# Binding the strands and loops of a PC4 domain

The site on this target, a transcriptional coactivator p15 (PC4) C-terminal domain-containing protein from Pteriomorphia, poses a mixed chemical problem. Its strands expose tyrosines and polar groups, one loop is rich in proline and other nonpolar residues, and arginines and lysines cluster nearby. A binder has to cover the greasy surface while replacing the water it strips from the polar parts. All structures and outcomes here are computational predictions, not experimental measurements.

Target sequence: MENARCNIELNNNRFVQAKEWKDQIRIDVREWELKDGKLIPTRKGISLSLNRWKLLTNSFDKLDQALAEQKDHSSHLGENVYSSVQARANCVNIRQYWLPPNETEVVPTRKGITLRPGEYAKLKDVV

Starting 70-residue minibinder: MKDVVFKSEEEENAFFKKLYEKYLEKLAEELGVFVSYEELAKFAKSKGVNIDDLTPEEIEKLYKELVKKL

The predicted pose of the binder on its target:
């Protein structure tokens, strides 16, 4: 938490942090847990390169439309990272997927986060 | 694309455990040796690693390492 250049709360102990790693910026979207008075990161999150972050922000209009129309949608953000609307659950998912050997369809990994509409709205305000 | 929304951490863990177990069965068929999720988790723990923190690629590498020792 202390090493972030930018730290924005999305509610429910979920945060967006911009961190500089030498000449590279990473955008971390993650759930944190309050433990002994200190916030500790959990496994529920994803770290995005600046390029993948840009692709995510470019998908906002389609995500918005999908939420409004209550329709499923997914956008590939490169390297099997996707942003999606899961209309049945009324949420936005940002997640790394994995293509198993000799398969044609990607499956989810634990590296990701599912945002409620209010949290997603705050994510958009970071731009 | 499958929904990834869970009512609890227990439900999430069960979902990913089942997903990983299915992948382990495919690895067992390819390599001729079955290693359960629990056995692989014990091996990971012996190396100071929580299996739930690993990507599928890392799990495959760990699986092959354990099989090599058998």

The binder lays its N-terminal segment across the target's strands. Helix 1 covers the loop running from target W98 to R110, while the approach to helix 3 meets target R43, R110 and K111. Each trial changes the baseline, meaning the best binder so far, and is judged against it.

## The N-terminal segment and helix 1

Trial 1 is D3P+V5F+A28L. Binder D3 rests on target Q86 and V5 on target A89, while A28, in helix 1, has no lasting contact. The combination is disfavored by the calculation. No reliable pose emerges, so the cause is uncertain, though a phenyl ring may be too bulky at position 5.

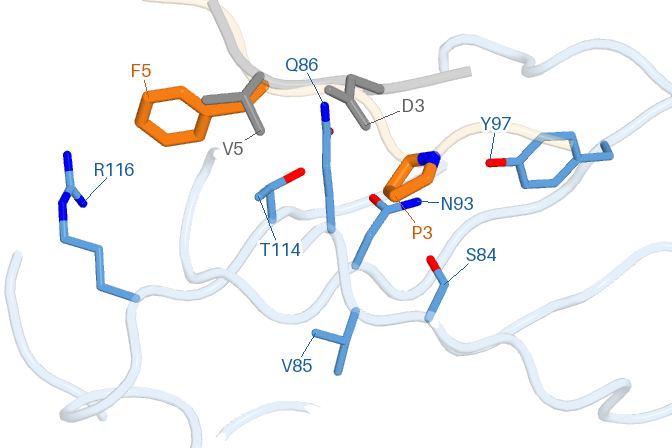
Close-up of V5F and D3P near target Q86, N93 and T114, with old side chains gray, new ones orange and target residues blue. Here and below, any dashes link polar atoms that lie close in one sampled model; the discussion ignores those that don't recur across predictions.

Trial 2, D3P+V5A+P56E, alters the same N-terminal pair along with P56, which sits in helix 3 against target W98 and T109. Predicted affinity rises, and this becomes the baseline. P3 now lies against target D72, S84, V85 and Q86, with a backbone hydrogen bond to Q86. A5 also touches Q86, and E56 keeps the proline's partners. Binder K2 gains a backbone hydrogen bond to target Y97 as V4 loses its bonds to target Q86 and T114. A rigid proline and a small alanine plausibly reseat the segment, but this trial cannot separate the three changes.

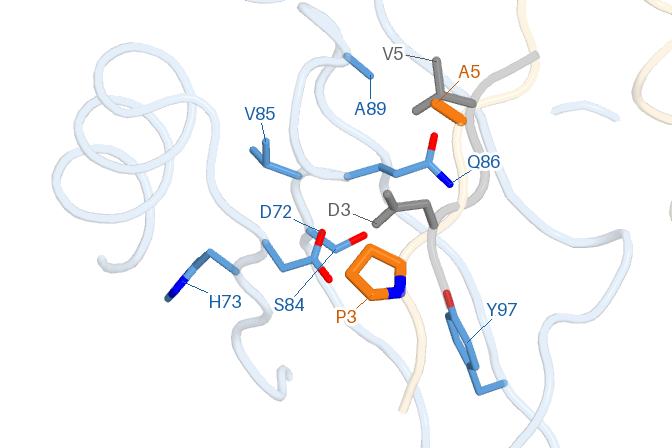
D3P and V5A near target D72, S84, V85 and Q86, with the old binder laid onto the new pose.

In trial 3, L19I+L31E, the first leucine belongs to helix 1 and touches target V107; the second lies in a loop without a steady partner. The pair is predicted to improve binding and is carried forward. I19 stays on V107, and binder E31 makes no persistent contact. Binder Y23 gains target P101, and the L54 backbone bonds to target R110, although D52 loses its salt bridge there. Subtle repacking of the helix could be responsible.

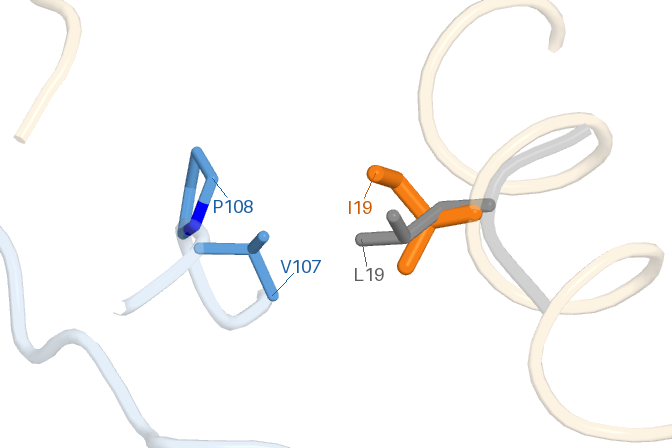
L19I beside target V107 and P108.

Trial 4 makes the single change A5Y, where the alanine touches target Q86. Predicted affinity falls sharply. The model cannot place the complex with confidence. As with phenylalanine earlier, I suspect a large ring disturbs how the segment lies on the strands.

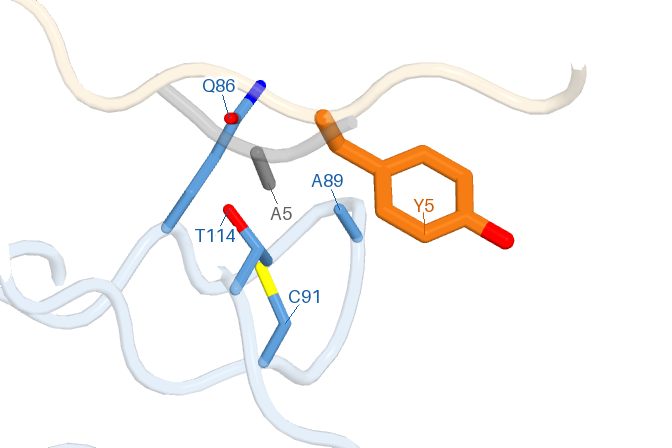
A5Y near target Q86, A89, C91 and T114.

## The charged patch and the tyrosine surface

Trial 5, E9Q+D53S+E56L, replaces three acids. Binder E9 forms a salt bridge with target K44, the D53 backbone bonds to target R43, and E56 lies on target W98 and T109. This is expected to hurt. Q9 keeps only a neutral hydrogen bond to K44, S53 preserves the backbone bond, and L56 touches W98 alone. Binder I19 and Y23 also lose target V107 and P101. Removing so much negative charge beside a basic patch is a likely cost.

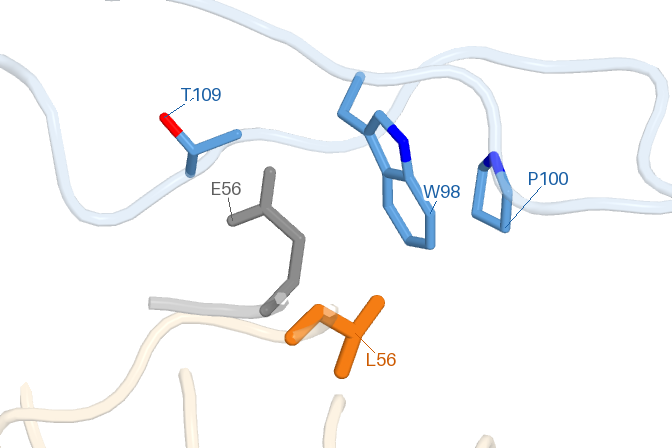
E56L beside target W98, P100 and T109.

Trial 6 is M1N+E58Y. Binder M1 packs against target S74, Y82 and Y97, and E58, in helix 3, pairs with target R43. The calculation strongly disfavors the variant. It yields no dependable pose. Asparagine is probably too short and polar to cover the tyrosines as methionine does, although E58Y may contribute.

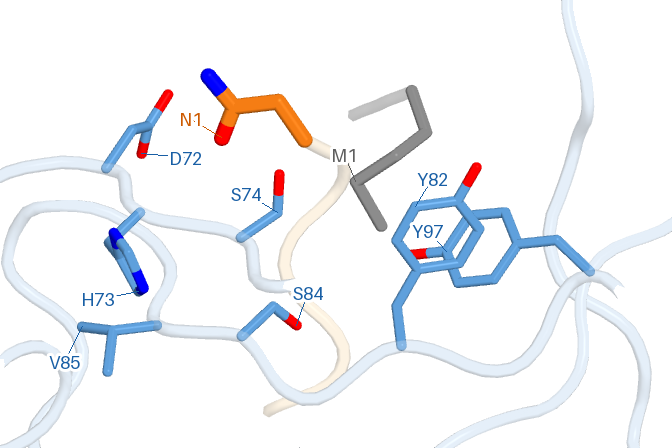
M1N near target S74, Y82 and Y97, with the variant laid onto the earlier design's pose.

Trial 7, K2R+E58Y, again replaces the partner of target R43, along with the lysine whose backbone bonds to target Y97. It is expected to reduce affinity. R2 retains that bond, but Y58 finds no steady partner, and binder P3 loses target S84 and its bond to Q86. New salt bridges from binder E12 to target K44 and from D52 to target R110 apparently do not compensate. The milder loss hints that M1N added to the damage in trial 6.

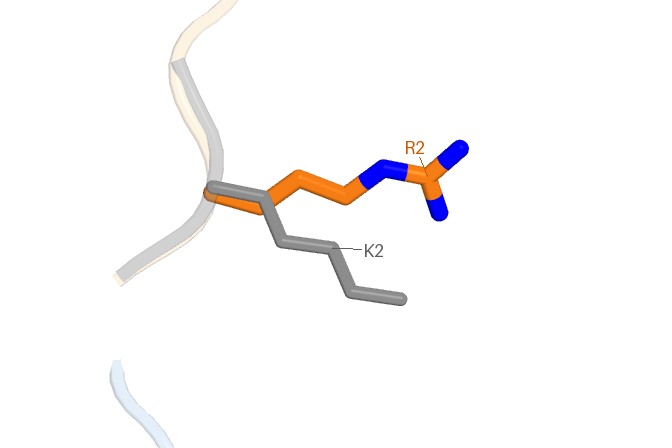
K2R, with no target residue close enough to be drawn.

Trial 8, E12A+K26R, changes two charged residues of helix 1: E12 pairs with target R110, and K26 with target E103. It is predicted to impair binding severely. There is no trustworthy pose to inspect. Since arginine keeps the positive charge at 26, deleting the acid at 12 is the more natural suspect.

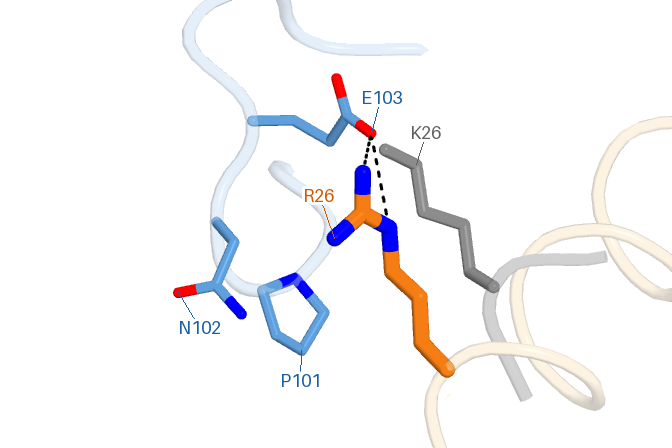
K26R near target P101, N102 and E103.

Trial 9 combines P3I+F16M+E58Q. P3 is seated on target D72, S84, V85 and Q86, F16 of helix 1 covers target P108, T109 and R110, and E58 pairs with target R43. Predicted affinity drops steeply. With no convincing pose, the effects cannot be separated, but losing both proline's backbone restraint and phenylalanine's flat face could loosen the fit.

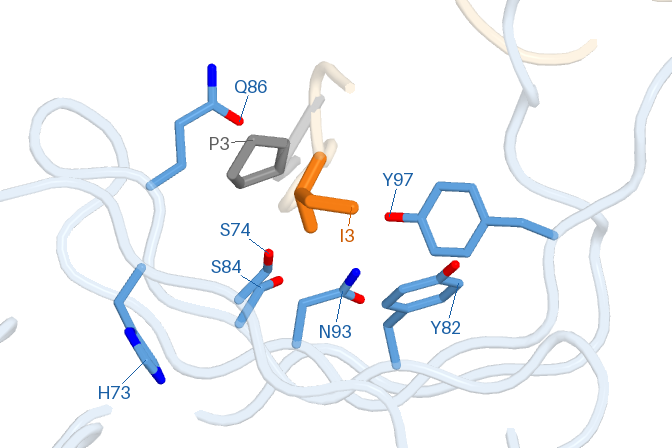
P3I near target S74, Y82, S84, Q86 and Y97.

Trial 10 is M1I+A5P, replacing the methionine on target S74, Y82 and Y97 and the alanine on target Q86. The pair is expected to hurt binding. I1 keeps the same partners, whereas P5 has no stable contact. Binder P3 comes off target D72, S84 and V85, and V4 regains its bond to target Q86. A second proline may force the segment into a less suitable path.

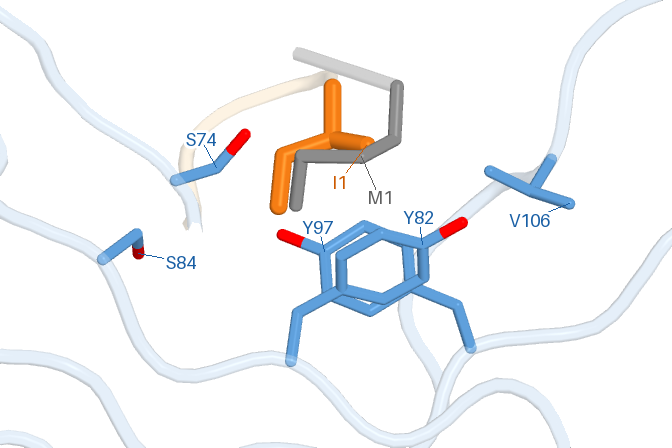
M1I against target S74, Y82, Y97 and V106.

## The connecting loops and the flanks of the site

Trial 11, F34K+E58D, changes a loop phenylalanine with no regular target contact and shortens the acid paired with target R43. The calculation favors it, making it the baseline. Neither new residue holds a contact, and binder E56 loses its packing on target T109, so the contacts do not explain the gain. The salt bridge from position 58 does appear dispensable.

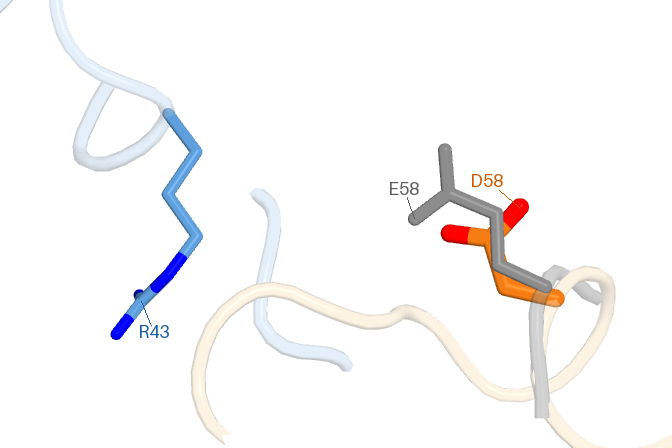
E58D near target R43.

In trial 12, M1Q+N13Q, the methionine lies on target S74, Y82 and Y97, and N13 of helix 1 hydrogen-bonds to target R110. A large fall in affinity is predicted. No pose is well defined. This echoes M1N and suggests that an amide suits the tyrosine surface poorly, although lengthening residue 13 could also matter.

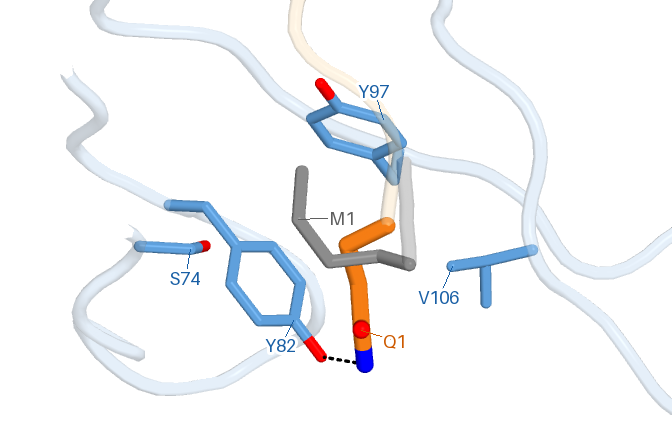
M1Q near target S74, Y82, Y97 and V106.

Trial 13 tries A5Y on the present baseline, where A5 still touches target Q86. It is strongly disfavored by the calculation. This time there is a pose: Y5 lies against target A89 and T114 and bonds through its backbone to Q86. However, binder P3 loses target D72, and F6 loses target R95 and its backbone bond to T114. The ring seems to gain its contacts by displacing its neighbors.

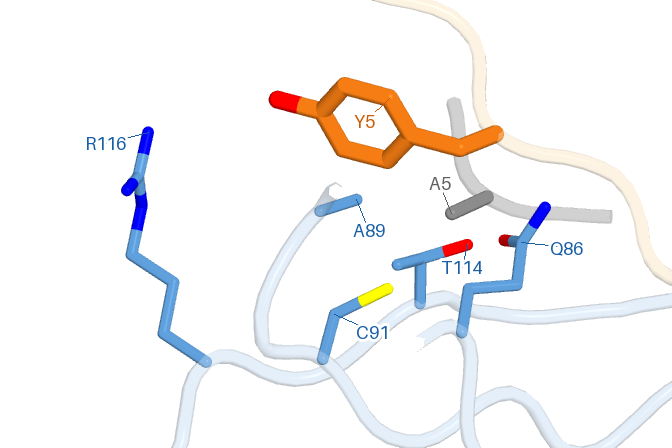
A5Y among target Q86, A89, C91, T114 and R116.

Trial 14 is E12R+N13G+E30R. Binder E12 now pairs with target R43 and R110, N13 bonds to R110, and E30, in a loop, only grazes target P101. The set is expected to reduce affinity greatly. The model finds no credible pose. Arginine at 12 would face like charges, and glycine may weaken helix 1; either could account for the result.

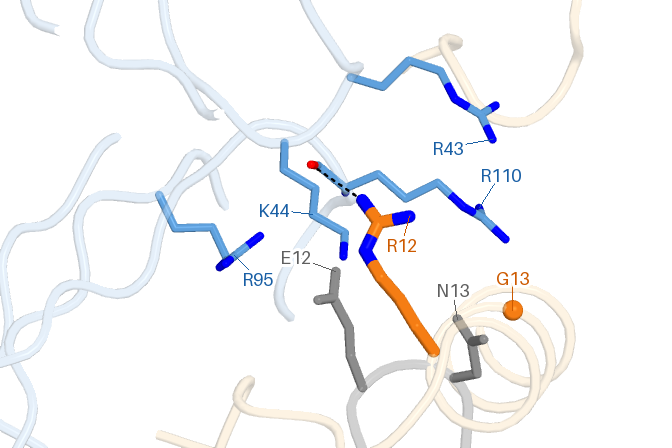
E12R and N13G near target R43, K44, R95 and R110.

## Helix 1 and the strand contacts

Trial 15 makes A28L alone, at a helix 1 position with no sustained target contact. Predicted affinity rises substantially, and the change joins the baseline. L28 has no steady contact either, but others shift. The binder's V4 backbone bonds to target N93, E12 trades target R110 for K44, N13 lets go of R110, and Y23 moves from target P101 to P100. Leucine may improve the binder's internal packing and so reposition the helix. Its presence in trial 1 suggests that other changes can mask a useful one.

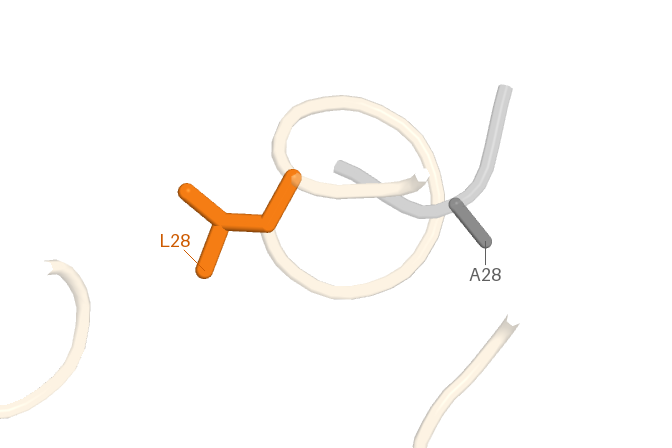
A28L, with the old binder laid onto the new pose and no target residue close enough to be drawn.

Trial 16, P3D+E56P, restores two starting residues. P3 lies on target D72, S84, V85 and Q86, while E56 rests on target T109 and R110 and bonds to the R110 backbone. The reversal is predicted to impair binding markedly. The pose shifts: D3 touches Q86 and pairs with target R88, P56 returns to target W98 and T109, and binder V4 loses its bond to target N93. The new salt bridge seems a poor exchange for the proline's broad fit and the glutamate's hydrogen bond.

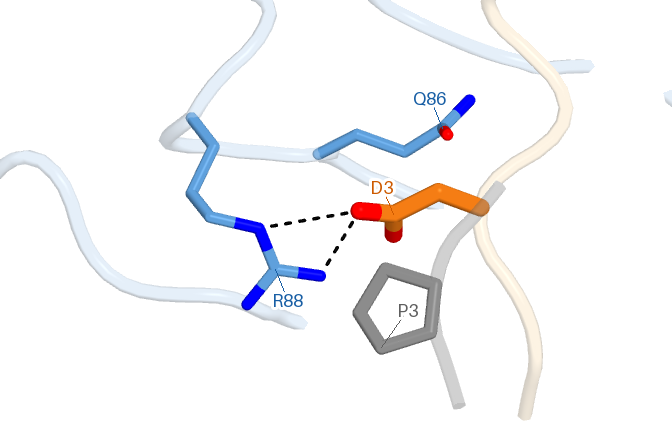
P3D near target Q86 and R88, with the old binder laid onto the new pose.

Trial 17 is K2E+V4L. The K2 backbone bonds to target Y97, while V4 bonds to target N93 and touches P108. It is expected to hurt considerably. E2 has no lasting contact, and L4 keeps P108 but bonds to target Q86 and T114 and touches R95, as V4 did at the start. Binder M1 loses target S74, and P3 loses target D72 and S84. The segment appears to slip back toward its original seating.

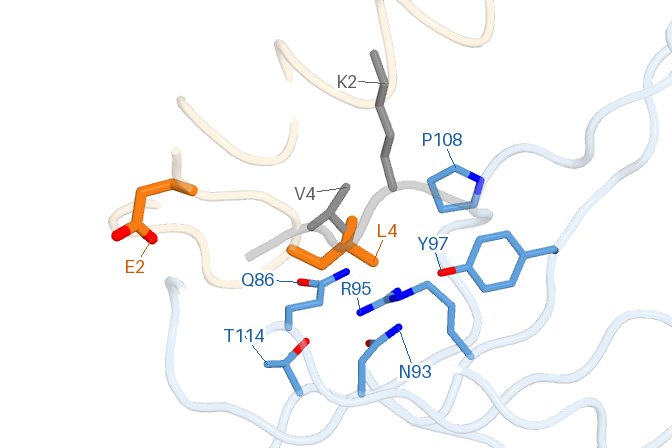
V4L and K2E near target Q86, N93, R95, Y97, P108 and T114, with the old binder laid onto the new pose.

## What the whole site asks for

The best design overall comes from trial 15 and carries D3P+V5A+L19I+A28L+L31E+F34K+P56E+E58D. Its interface is modelled with confidence, and its predicted binding is much better than that of the starting design.

Final sequence: MKPVAFKSEEEENAFFKKIYEKYLEKLLEEEGVKVSYEELAKFAKSKGVNIDDLTEEDIEKLYKELVKKL

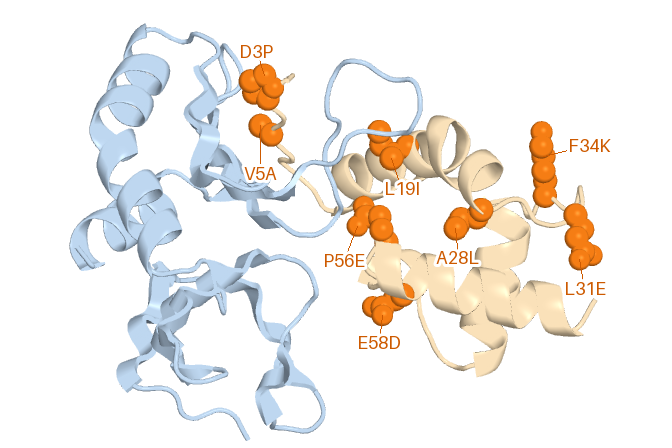
The whole final complex, with the target pale blue, the binder pale orange and side chains that differ from the start as orange spheres.

On the strands, the predictions favor a closely fitted N-terminal segment: methionine at binder position 1 over target Y82 and Y97, proline at 3 against target S84 to Q86, valine at 4 and a small residue at 5. The backbones of binder K2, P3, V4 and F6 bond to target Y97, Q86, N93 and T114, respectively.

Over the target's proline-rich loop they favor aromatic and aliphatic cover, with binder F15 and F16 on target P108, and Y23, L24 and L27 around target W98. Leucine at 28 is the one gain traced to a single change, and it seems to act indirectly. The basic patch suits acids at binder 9 and 12 for target K44 and R43, with E56 beside target R110 and E57 paired with target K111.

The predictions argue most clearly against tyrosine at binder position 5. More tentatively, since these changes came in combinations, they disfavor amides at 1, replacing the proline at 3, and removing or reversing the charge at 12. An added contact is worth little in these models if it unseats the N-terminal segment.